Fitting a minibinder to a QdtA cupin domain

A surface that mixes charged side chains with aliphatic and aromatic ones poses a chemical problem: a binder must cover the oily parts without stranding the charges away from water or a partner. The target here, a sugar 3,4-ketoisomerase QdtA cupin domain-containing protein from Pontibacter, presents such a surface across its strands, loops and a helix.

Target sequence: MPATPYLLSFHRVGSPEVGFITSTQLAENIPFEIKRVFWTQDTPLGVERGHHANMATEEVLIALSGSIKVLTDTGREKQGFELTHPQEGLYIPAMCWTELYFSEGATALCLTSTDFSEADYIRDYNRFRKLASHIES

Starting binder, 92 residues: DDDIEVDVMKAGKDLLIKLRSEKRKMKVEAIDKNGKPLEVYASGRSSTVHVPELSKKEKEKVKKAVEESKDPVKAAKEALKEVGVELSVKEE

This is the structural model for those sequences.
């Protein structure tokens, strides 16, 4: 069945008196082996991130602070998501175009299934739409 | 060839409205009922309007109006007006 983006929930322990730990691990809810982790900080208001799809890489996106609105497009379905706390993540399958809109001061953490490879990126939306439209033909 | 595509997506309490034209550049603006500009993000041949804090019913009504319309830009303008948003789409 074709993959689609969906929200994940993470385990959180602690209290206001001692603080919290939020965790995730492969055996619980990450649907791929994590090969790369990166984070994004201090994105100015009005600056967009994303505007690409990955040919093979799967990702989980987490808002560690602030919020992130995400527009996704698999070529079959377009969806919007909002990440507002670190106990949530968004699973983003391969061949899913994303556009990210950060709140002021938002910090994002991204877990990916591959090392970085520029060859894996589709940065032209028209090319993405053509490739996605022909996958099932 | 000058068709404007309009997609409506729910994101939390907000509604995202993406307008795209393959053939022409557009200027998209939106203001709320108090005259305050809404955030609009332009990238390439698309513009995405962020409409904050609509009820579940309001979001679904706007989404259905656009999806069922033969003129999605007109439908978006009319549906947004009912929730206090004035959408302007101008060709350049």
């Amino acid at each position: 069945m074709p993959a689609t983006p969906y929200l994940l929930s993470f385990h959180r322990v602690g209290s206001p008196e001692v603080g919290f730990i939020t965790s995730t691990q492969l055996a619980e809810n990450i649907p791929f082996e994590i090969k790369r982790v990166f984070w994004t900080q201090d994105t100015p208001l009005g600056v967009e991130r994303g505007h690409h799809a990955n040919m093979a890489t799967e990702e989980v996106l987490i808002a560690l602070s602030g919020s992130i609105k995400v527009l996704t497009d698999t070529g079959r379905e377009k969806q919007g998501f909002e990440l507002t706390h670190p106990q949530e993540g968004l699973y983003i399958p391969a061949m899913c175009w994303t556009e990210l809109y950060f709140s002021e001061g938002a910090t994002a953490l991204c877990l990916t299934s591959t090392d970085f490879s520029e060859a894996d990126y589709i940065r032209d939306y028209n090319r993405f739409r053509k490739l996605a439209s022909h996958i099932e033909s | 060839d000058d068709d404007i595509e309009v997609d409506v997506m729910k994101a939390g309490k907000d509604l995202l409205i993406k307008l795209r034209s393959e053939k022409r550049k557009m200027k998209v603006e939106a203001i709320d009922k108090n005259g305050k500009p809404l955030e609009v993000y332009a990238s390439g041949r698309s513009s995405t309007v962020h409409v904050p804090e609509l009820s579940k019913k309001e979001k679904e009504k706007v989404k259905k109006a656009v999806e069922e319309s033969k003129d999605p830009v007109k439908a978006a303008k009319e549906a947004l007006k009912e929730v206090g948003v004035e959408l302007s789409v101008k060709e350049e």

All structures are models, and every effect on binding described here comes from a calculation rather than a measurement. Each variant is made from the best design so far and compared with it.

Problem. The binder's Tyr41, on its fourth strand, rests against target Gly46, Glu48 and Tyr101. What does Y41R do?

Solution. Predicted affinity is about the same, and Tyr41 stays. Arginine keeps only the Tyr101 contact, while binder Leu16 gains one with target Lys69. No salt bridge to Glu48 appears, despite the opposite charges.

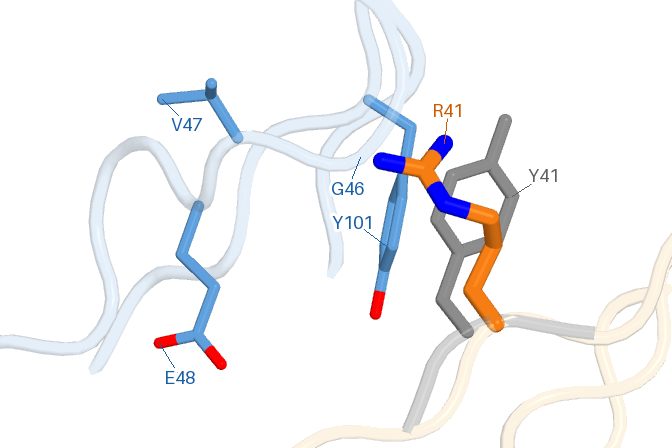
Y41R beside target Gly46, Glu48 and Tyr101, with the old side chain gray, the new one orange and target residues blue. Throughout, dashed lines are the polar contacts of just the one model drawn; the text follows the consensus of the predictions, so the two can differ.

Problem. Met9, on the binder's first strand, lies against target Leu71, Lys78 and Gln79. How does M9Y fare?

Solution. Predicted affinity rises, and M9Y is carried forward. Tyrosine keeps those partners and adds target Gly80, with small contact changes elsewhere. Glycine leaves the strand's backbone exposed, which probably suits a flat ring.

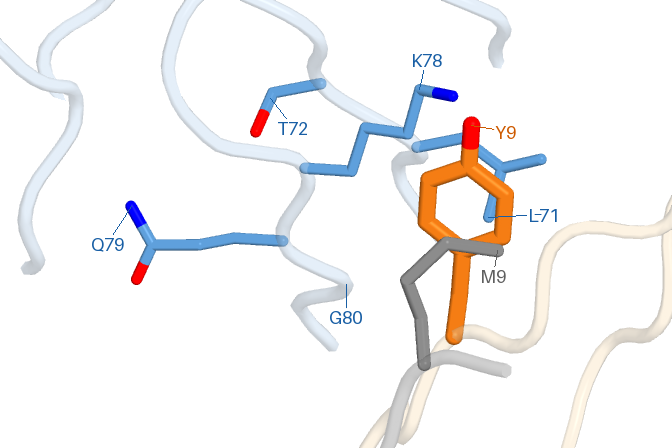
M9Y with target Leu71, Lys78, Gln79 and Gly80.

Problem. On the same strand, binder Asp7 touches target Lys78 and forms a salt bridge with it. What follows from D7Y?

Solution. Computed binding goes down, so Asp7 remains. Tyrosine still lies against Lys78, but that contact apparently cannot make up for the lost charge pair.

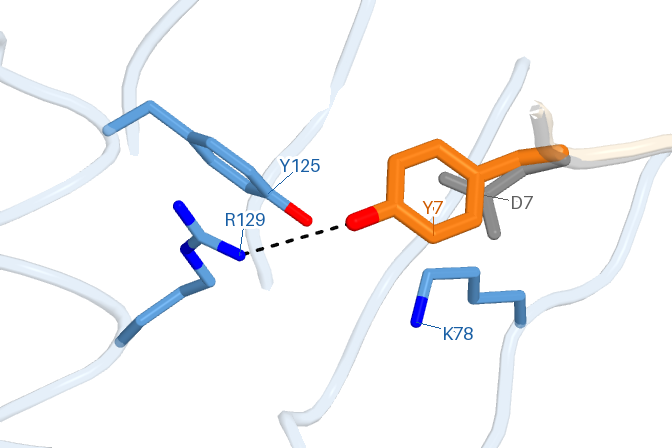
D7Y with target Lys78, Tyr125 and Arg129.

Problem. Lys18, on the binder's second strand, makes a salt bridge with target Glu99. What happens with K18F?

Solution. Predicted binding is far weaker, and the replacement is dropped. The variant cannot be placed reliably on the target, so its contacts are unknown. Leaving Glu99 facing a nonpolar ring instead of a positive charge is a plausible cause.

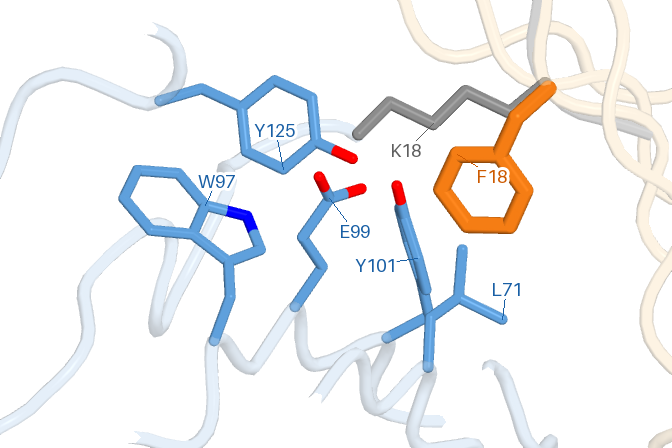
K18F laid onto the earlier design's pose, near target Leu71, Trp97, Glu99 and Tyr125.

Problem. Glu5, on the binder's first strand, pairs with Arg129 on the target's helix. What is the effect of E5K?

Solution. Predicted affinity decreases, and Glu5 is kept. Lysine finds no lasting partner, as might be expected of a positive charge facing another. Hydrogen bonds from binder Arg20 and Glu22 to target Asn126 also disappear, as does one from binder Ser43 to target His51.

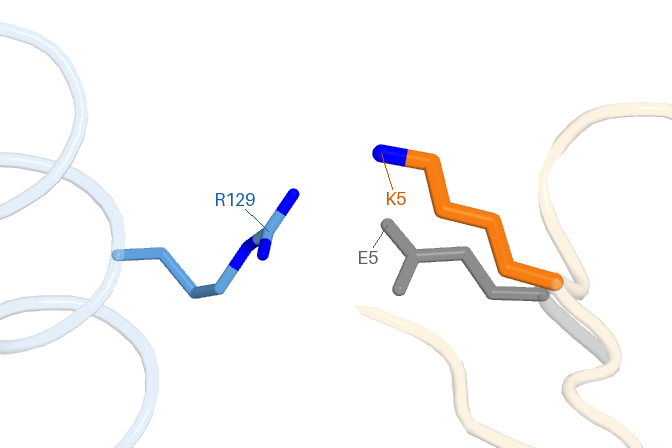
E5K with target Arg129.

Problem. Binder Tyr41 now touches target Gly46 and Tyr101. How does Y41M compare?

Solution. Computed binding holds roughly level, so tyrosine stays. Methionine meets target Lys69 and Tyr101 as the binder shifts. Binder Lys10 gains backbone hydrogen bonds to target Lys78 and Gly80, while binder Glu5 loses its salt bridge and some packing is lost nearby. The gains and losses may cancel.

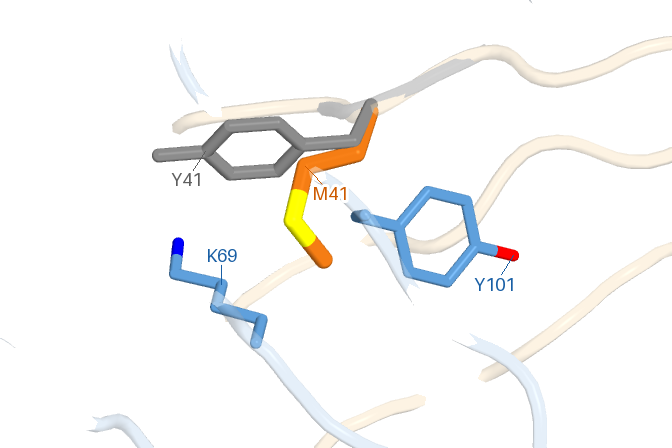
Y41M with target Lys69 and Tyr101, the old binder laid onto the new pose.

Problem. Ala11, on the binder's first strand, touches target Lys69. What does A11V do?

Solution. The modelled interface improves greatly, and A11V joins M9Y. Valine keeps Lys69 and also reaches target Gly80, Phe81 and Glu82. Its branched side chain is well suited to a strand and probably fills space that alanine leaves empty.

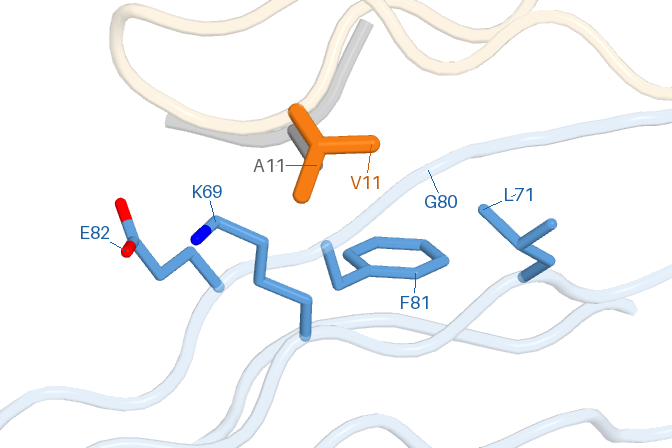
A11V with target Lys69, Gly80, Phe81 and Glu82.

Problem. Binder Asp7 still pairs with target Lys78. What comes of D7W?

Solution. Predicted affinity falls, and the variant is set aside. Like tyrosine, tryptophan touches Lys78 without a salt bridge, suggesting that ring surface is a poor substitute for charge here.

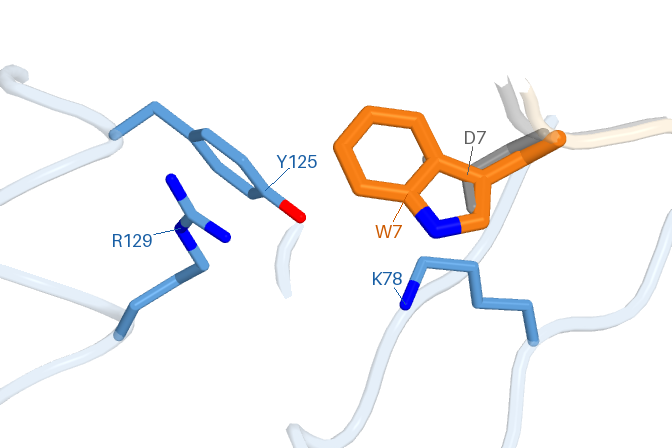
D7W with target Lys78, Tyr125 and Arg129.

Problem. Binder Asp7 pairs with target Lys78, and binder Val11 touches target Lys69 and Gly80 through Glu82. Arg20, on the binder's second strand, lies against target Tyr125, near Arg129. How does D7E/V11N/R20Y fare?

Solution. Computed binding goes down sharply, and none is kept. In a shifted pose, Glu7 only grazes Lys78, Asn11 retains just Gly80, and Tyr20 has no consistent partner. Binder Glu5 and Asp14 lose their salt bridges to target Arg129 and Lys69. This variant alone cannot apportion the blame.

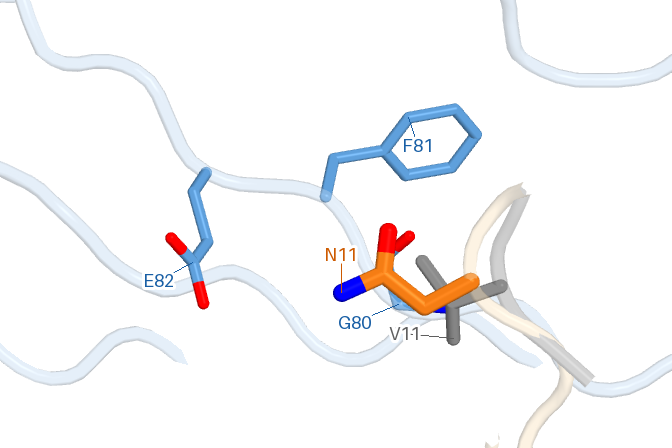
V11N with target Gly80, Phe81 and Glu82, the old binder laid onto the new pose.

Problem. Binder Val11 sits against target Lys69 and Gly80 through Glu82, and the binder's loop residue Gly12 brushes that glutamate. Binder Tyr41 touches target Gly46 and Tyr101. What happens with V11W/G12H/Y41L?

Solution. Predicted affinity decreases greatly, and the variant is discarded. No dependable pose emerges to explain why. Tryptophan may be too large for valine's space, but the other replacements could also contribute.

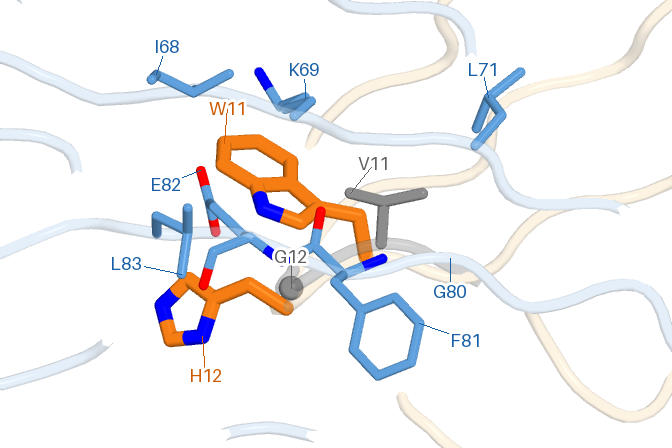
V11W/G12H laid onto the earlier design's pose, near target Lys69, Gly80, Phe81 and Glu82.

Problem. Leu16, on the binder's second strand, contacts target Leu71 and Tyr101. What is the effect of L16W?

Solution. The modelled interface deteriorates severely, so Leu16 stays. Tryptophan touches target Lys69, Leu71 and Glu82 but not Tyr101. The binder shifts, its Val11 losing Lys69 and Glu82 and its Glu5 losing the salt bridge. The bulky ring seems to make room at its neighbours' expense.

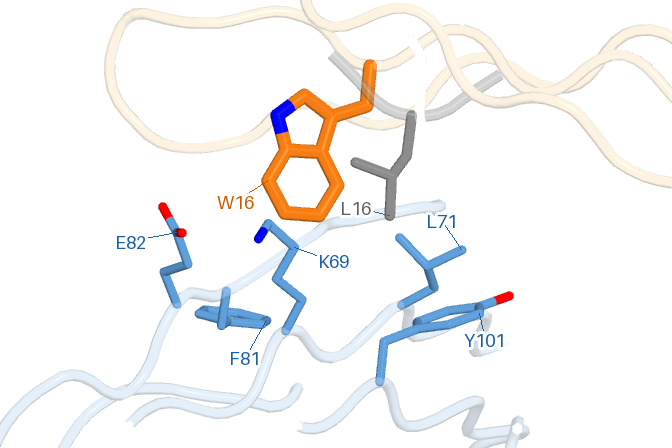
L16W with target Lys69, Leu71, Glu82 and Tyr101.

Problem. Binder Arg20 rests on target Tyr125, close to the like charge of target Arg129. What does R20F do?

Solution. Predicted affinity is essentially unchanged, and the replacement is not adopted. Phenylalanine keeps the Tyr125 contact, and binder Lys18 now touches that ring too. Removing the apparent repulsion seems to bring little net benefit by itself.

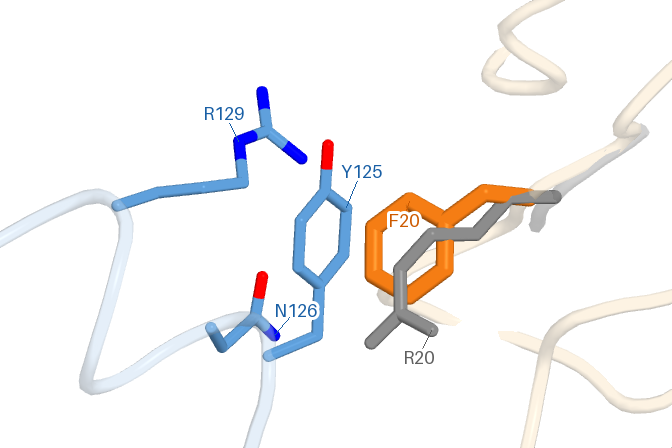
R20F with target Tyr125, Asn126 and Arg129.

Problem. Binder Lys18 lies against target Glu99 in a salt bridge. How does K18N compare?

Solution. Predicted binding is much weaker, and Lys18 remains. The short, neutral asparagine hardly reaches Glu99. Binder Arg20 pairs with Glu99 instead, without rescuing the design. Together with K18F, this suggests that the position needs lysine's reach and charge.

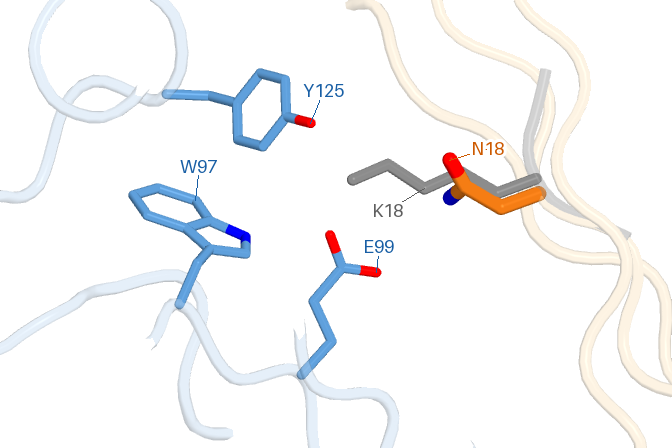
K18N with target Trp97, Glu99 and Tyr125.

Problem. His50, on the binder's fifth strand, touches target Tyr101 in the starting design. What follows from H50Y?

Solution. Predicted affinity falls steeply, so His50 is retained. The new tyrosine makes only glancing contact with target Lys69. The larger ring may fit poorly, but the contacts do not explain so large a loss.

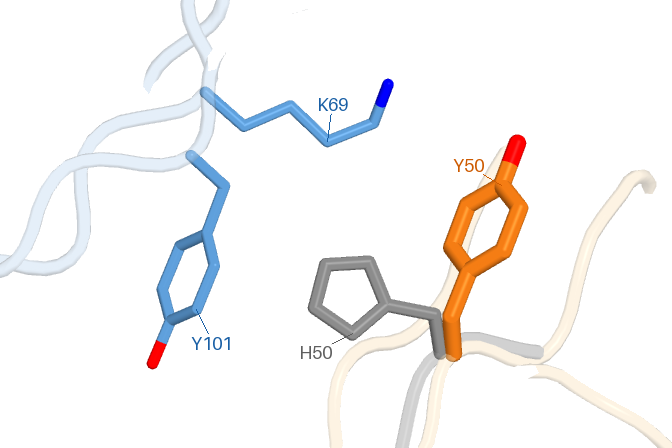
H50Y with target Lys69 and Tyr101.

Problem. Binder Asp7 has its salt bridge with target Lys78. What does D7E do on its own?

Solution. Computed binding goes down by a wide margin, and Asp7 stays. Glutamate preserves the bridge, but its extra methylene brings the carboxylate close to target Asp73. That repulsion may be why a seemingly conservative replacement costs more than either neutral ring.

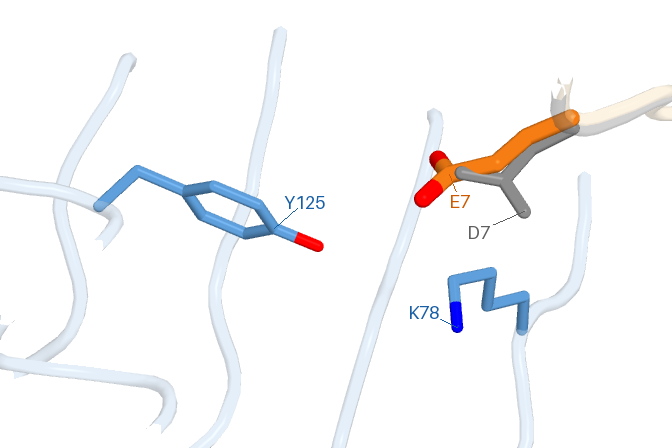
D7E with target Lys78 and Tyr125.

Problem. Binder Asp7 pairs with target Lys78, the binder's loop residue Lys13 skims target Glu82, and binder Leu16 touches target Leu71 and Tyr101. How does D7W/K13R/L16N fare?

Solution. The modelled interface deteriorates greatly, and none is carried forward. The pose is too uncertain to show contacts. D7W is unfavorable alone, and a polar asparagine facing Leu71 may add to the cost.

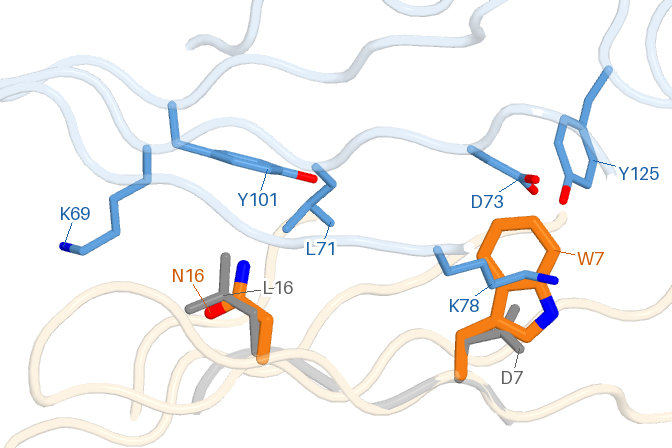
D7W/L16N laid onto the earlier design's pose, near target Leu71, Asp73, Lys78 and Tyr101.

Problem. Binder Leu16 touches target Leu71 and Tyr101, and binder Arg20 touches target Tyr125. Ser43, on the binder's fourth strand, hydrogen-bonds to target Glu48 and lies against target His51. What happens with L16F/R20F/S43Y?

Solution. Predicted affinity increases, and all three are kept. Phe16 holds leucine's partners and adds target Lys69, while Phe20 spreads over target Tyr125, Asn126 and Arg129. Tyr43 contacts target His51 and Trp97 and trades the Glu48 hydrogen bond for one to the backbone of target Arg123. Binder Thr48 switches its hydrogen bond from target Tyr101 to Glu99. Broader aromatic packing probably helps. Since R20F alone changes little, the gain likely needs at least one of the other replacements, but neither is tested separately.

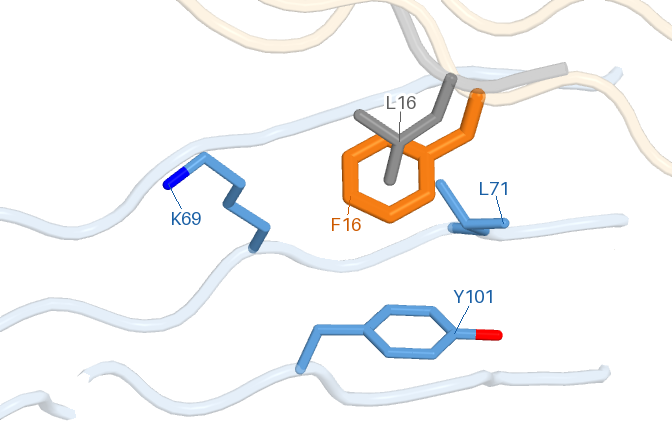
L16F with target Lys69, Leu71 and Tyr101.

The best design overall carries M9Y/A11V/L16F/R20F/S43Y. Its predicted binding is far stronger than that of the starting design, and its interface is modelled with confidence.

Final sequence: DDDIEVDVYKVGKDLFIKLFSEKRKMKVEAIDKNGKPLEVYAYGRSSTVHVPELSKKEKEKVKKAVEESKDPVKAAKEALKEVGVELSVKEE

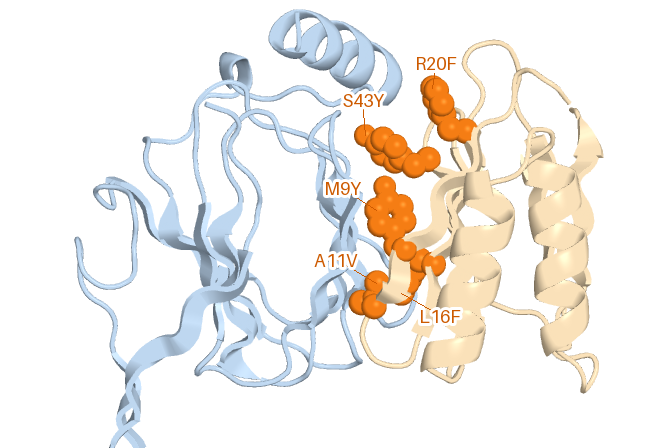
The final complex, with the target pale blue, the binder pale orange and side chains that differ from the start as orange spheres.

The predictions favor a binder that combines well-placed charges with closely fitted packing. Binder Glu5, Asp7 and Lys18 pair with target Arg129, Lys78 and Glu99 respectively, and every replacement tried at those positions lowers predicted affinity. Position 7 appears to need a short acid, and position 18 a long, positive side chain. Binder Asp14 also pairs with target Lys69, though its contribution is untested.

Against the target's strands, the models prefer tyrosine at binder position 9 and a compact, branched valine at 11, each supported by a single replacement. Phenylalanines at 16 and 20 with tyrosine at 43 are favored as a group. Position 41 tolerates arginine or methionine, whereas position 50 does much better with histidine than with tyrosine. The predictions argue against reversing the charge at 5, removing it at 7 or 18, lengthening the acid at 7 toward target Asp73, and placing a ring as large as tryptophan's at 16 or, less certainly, at 11.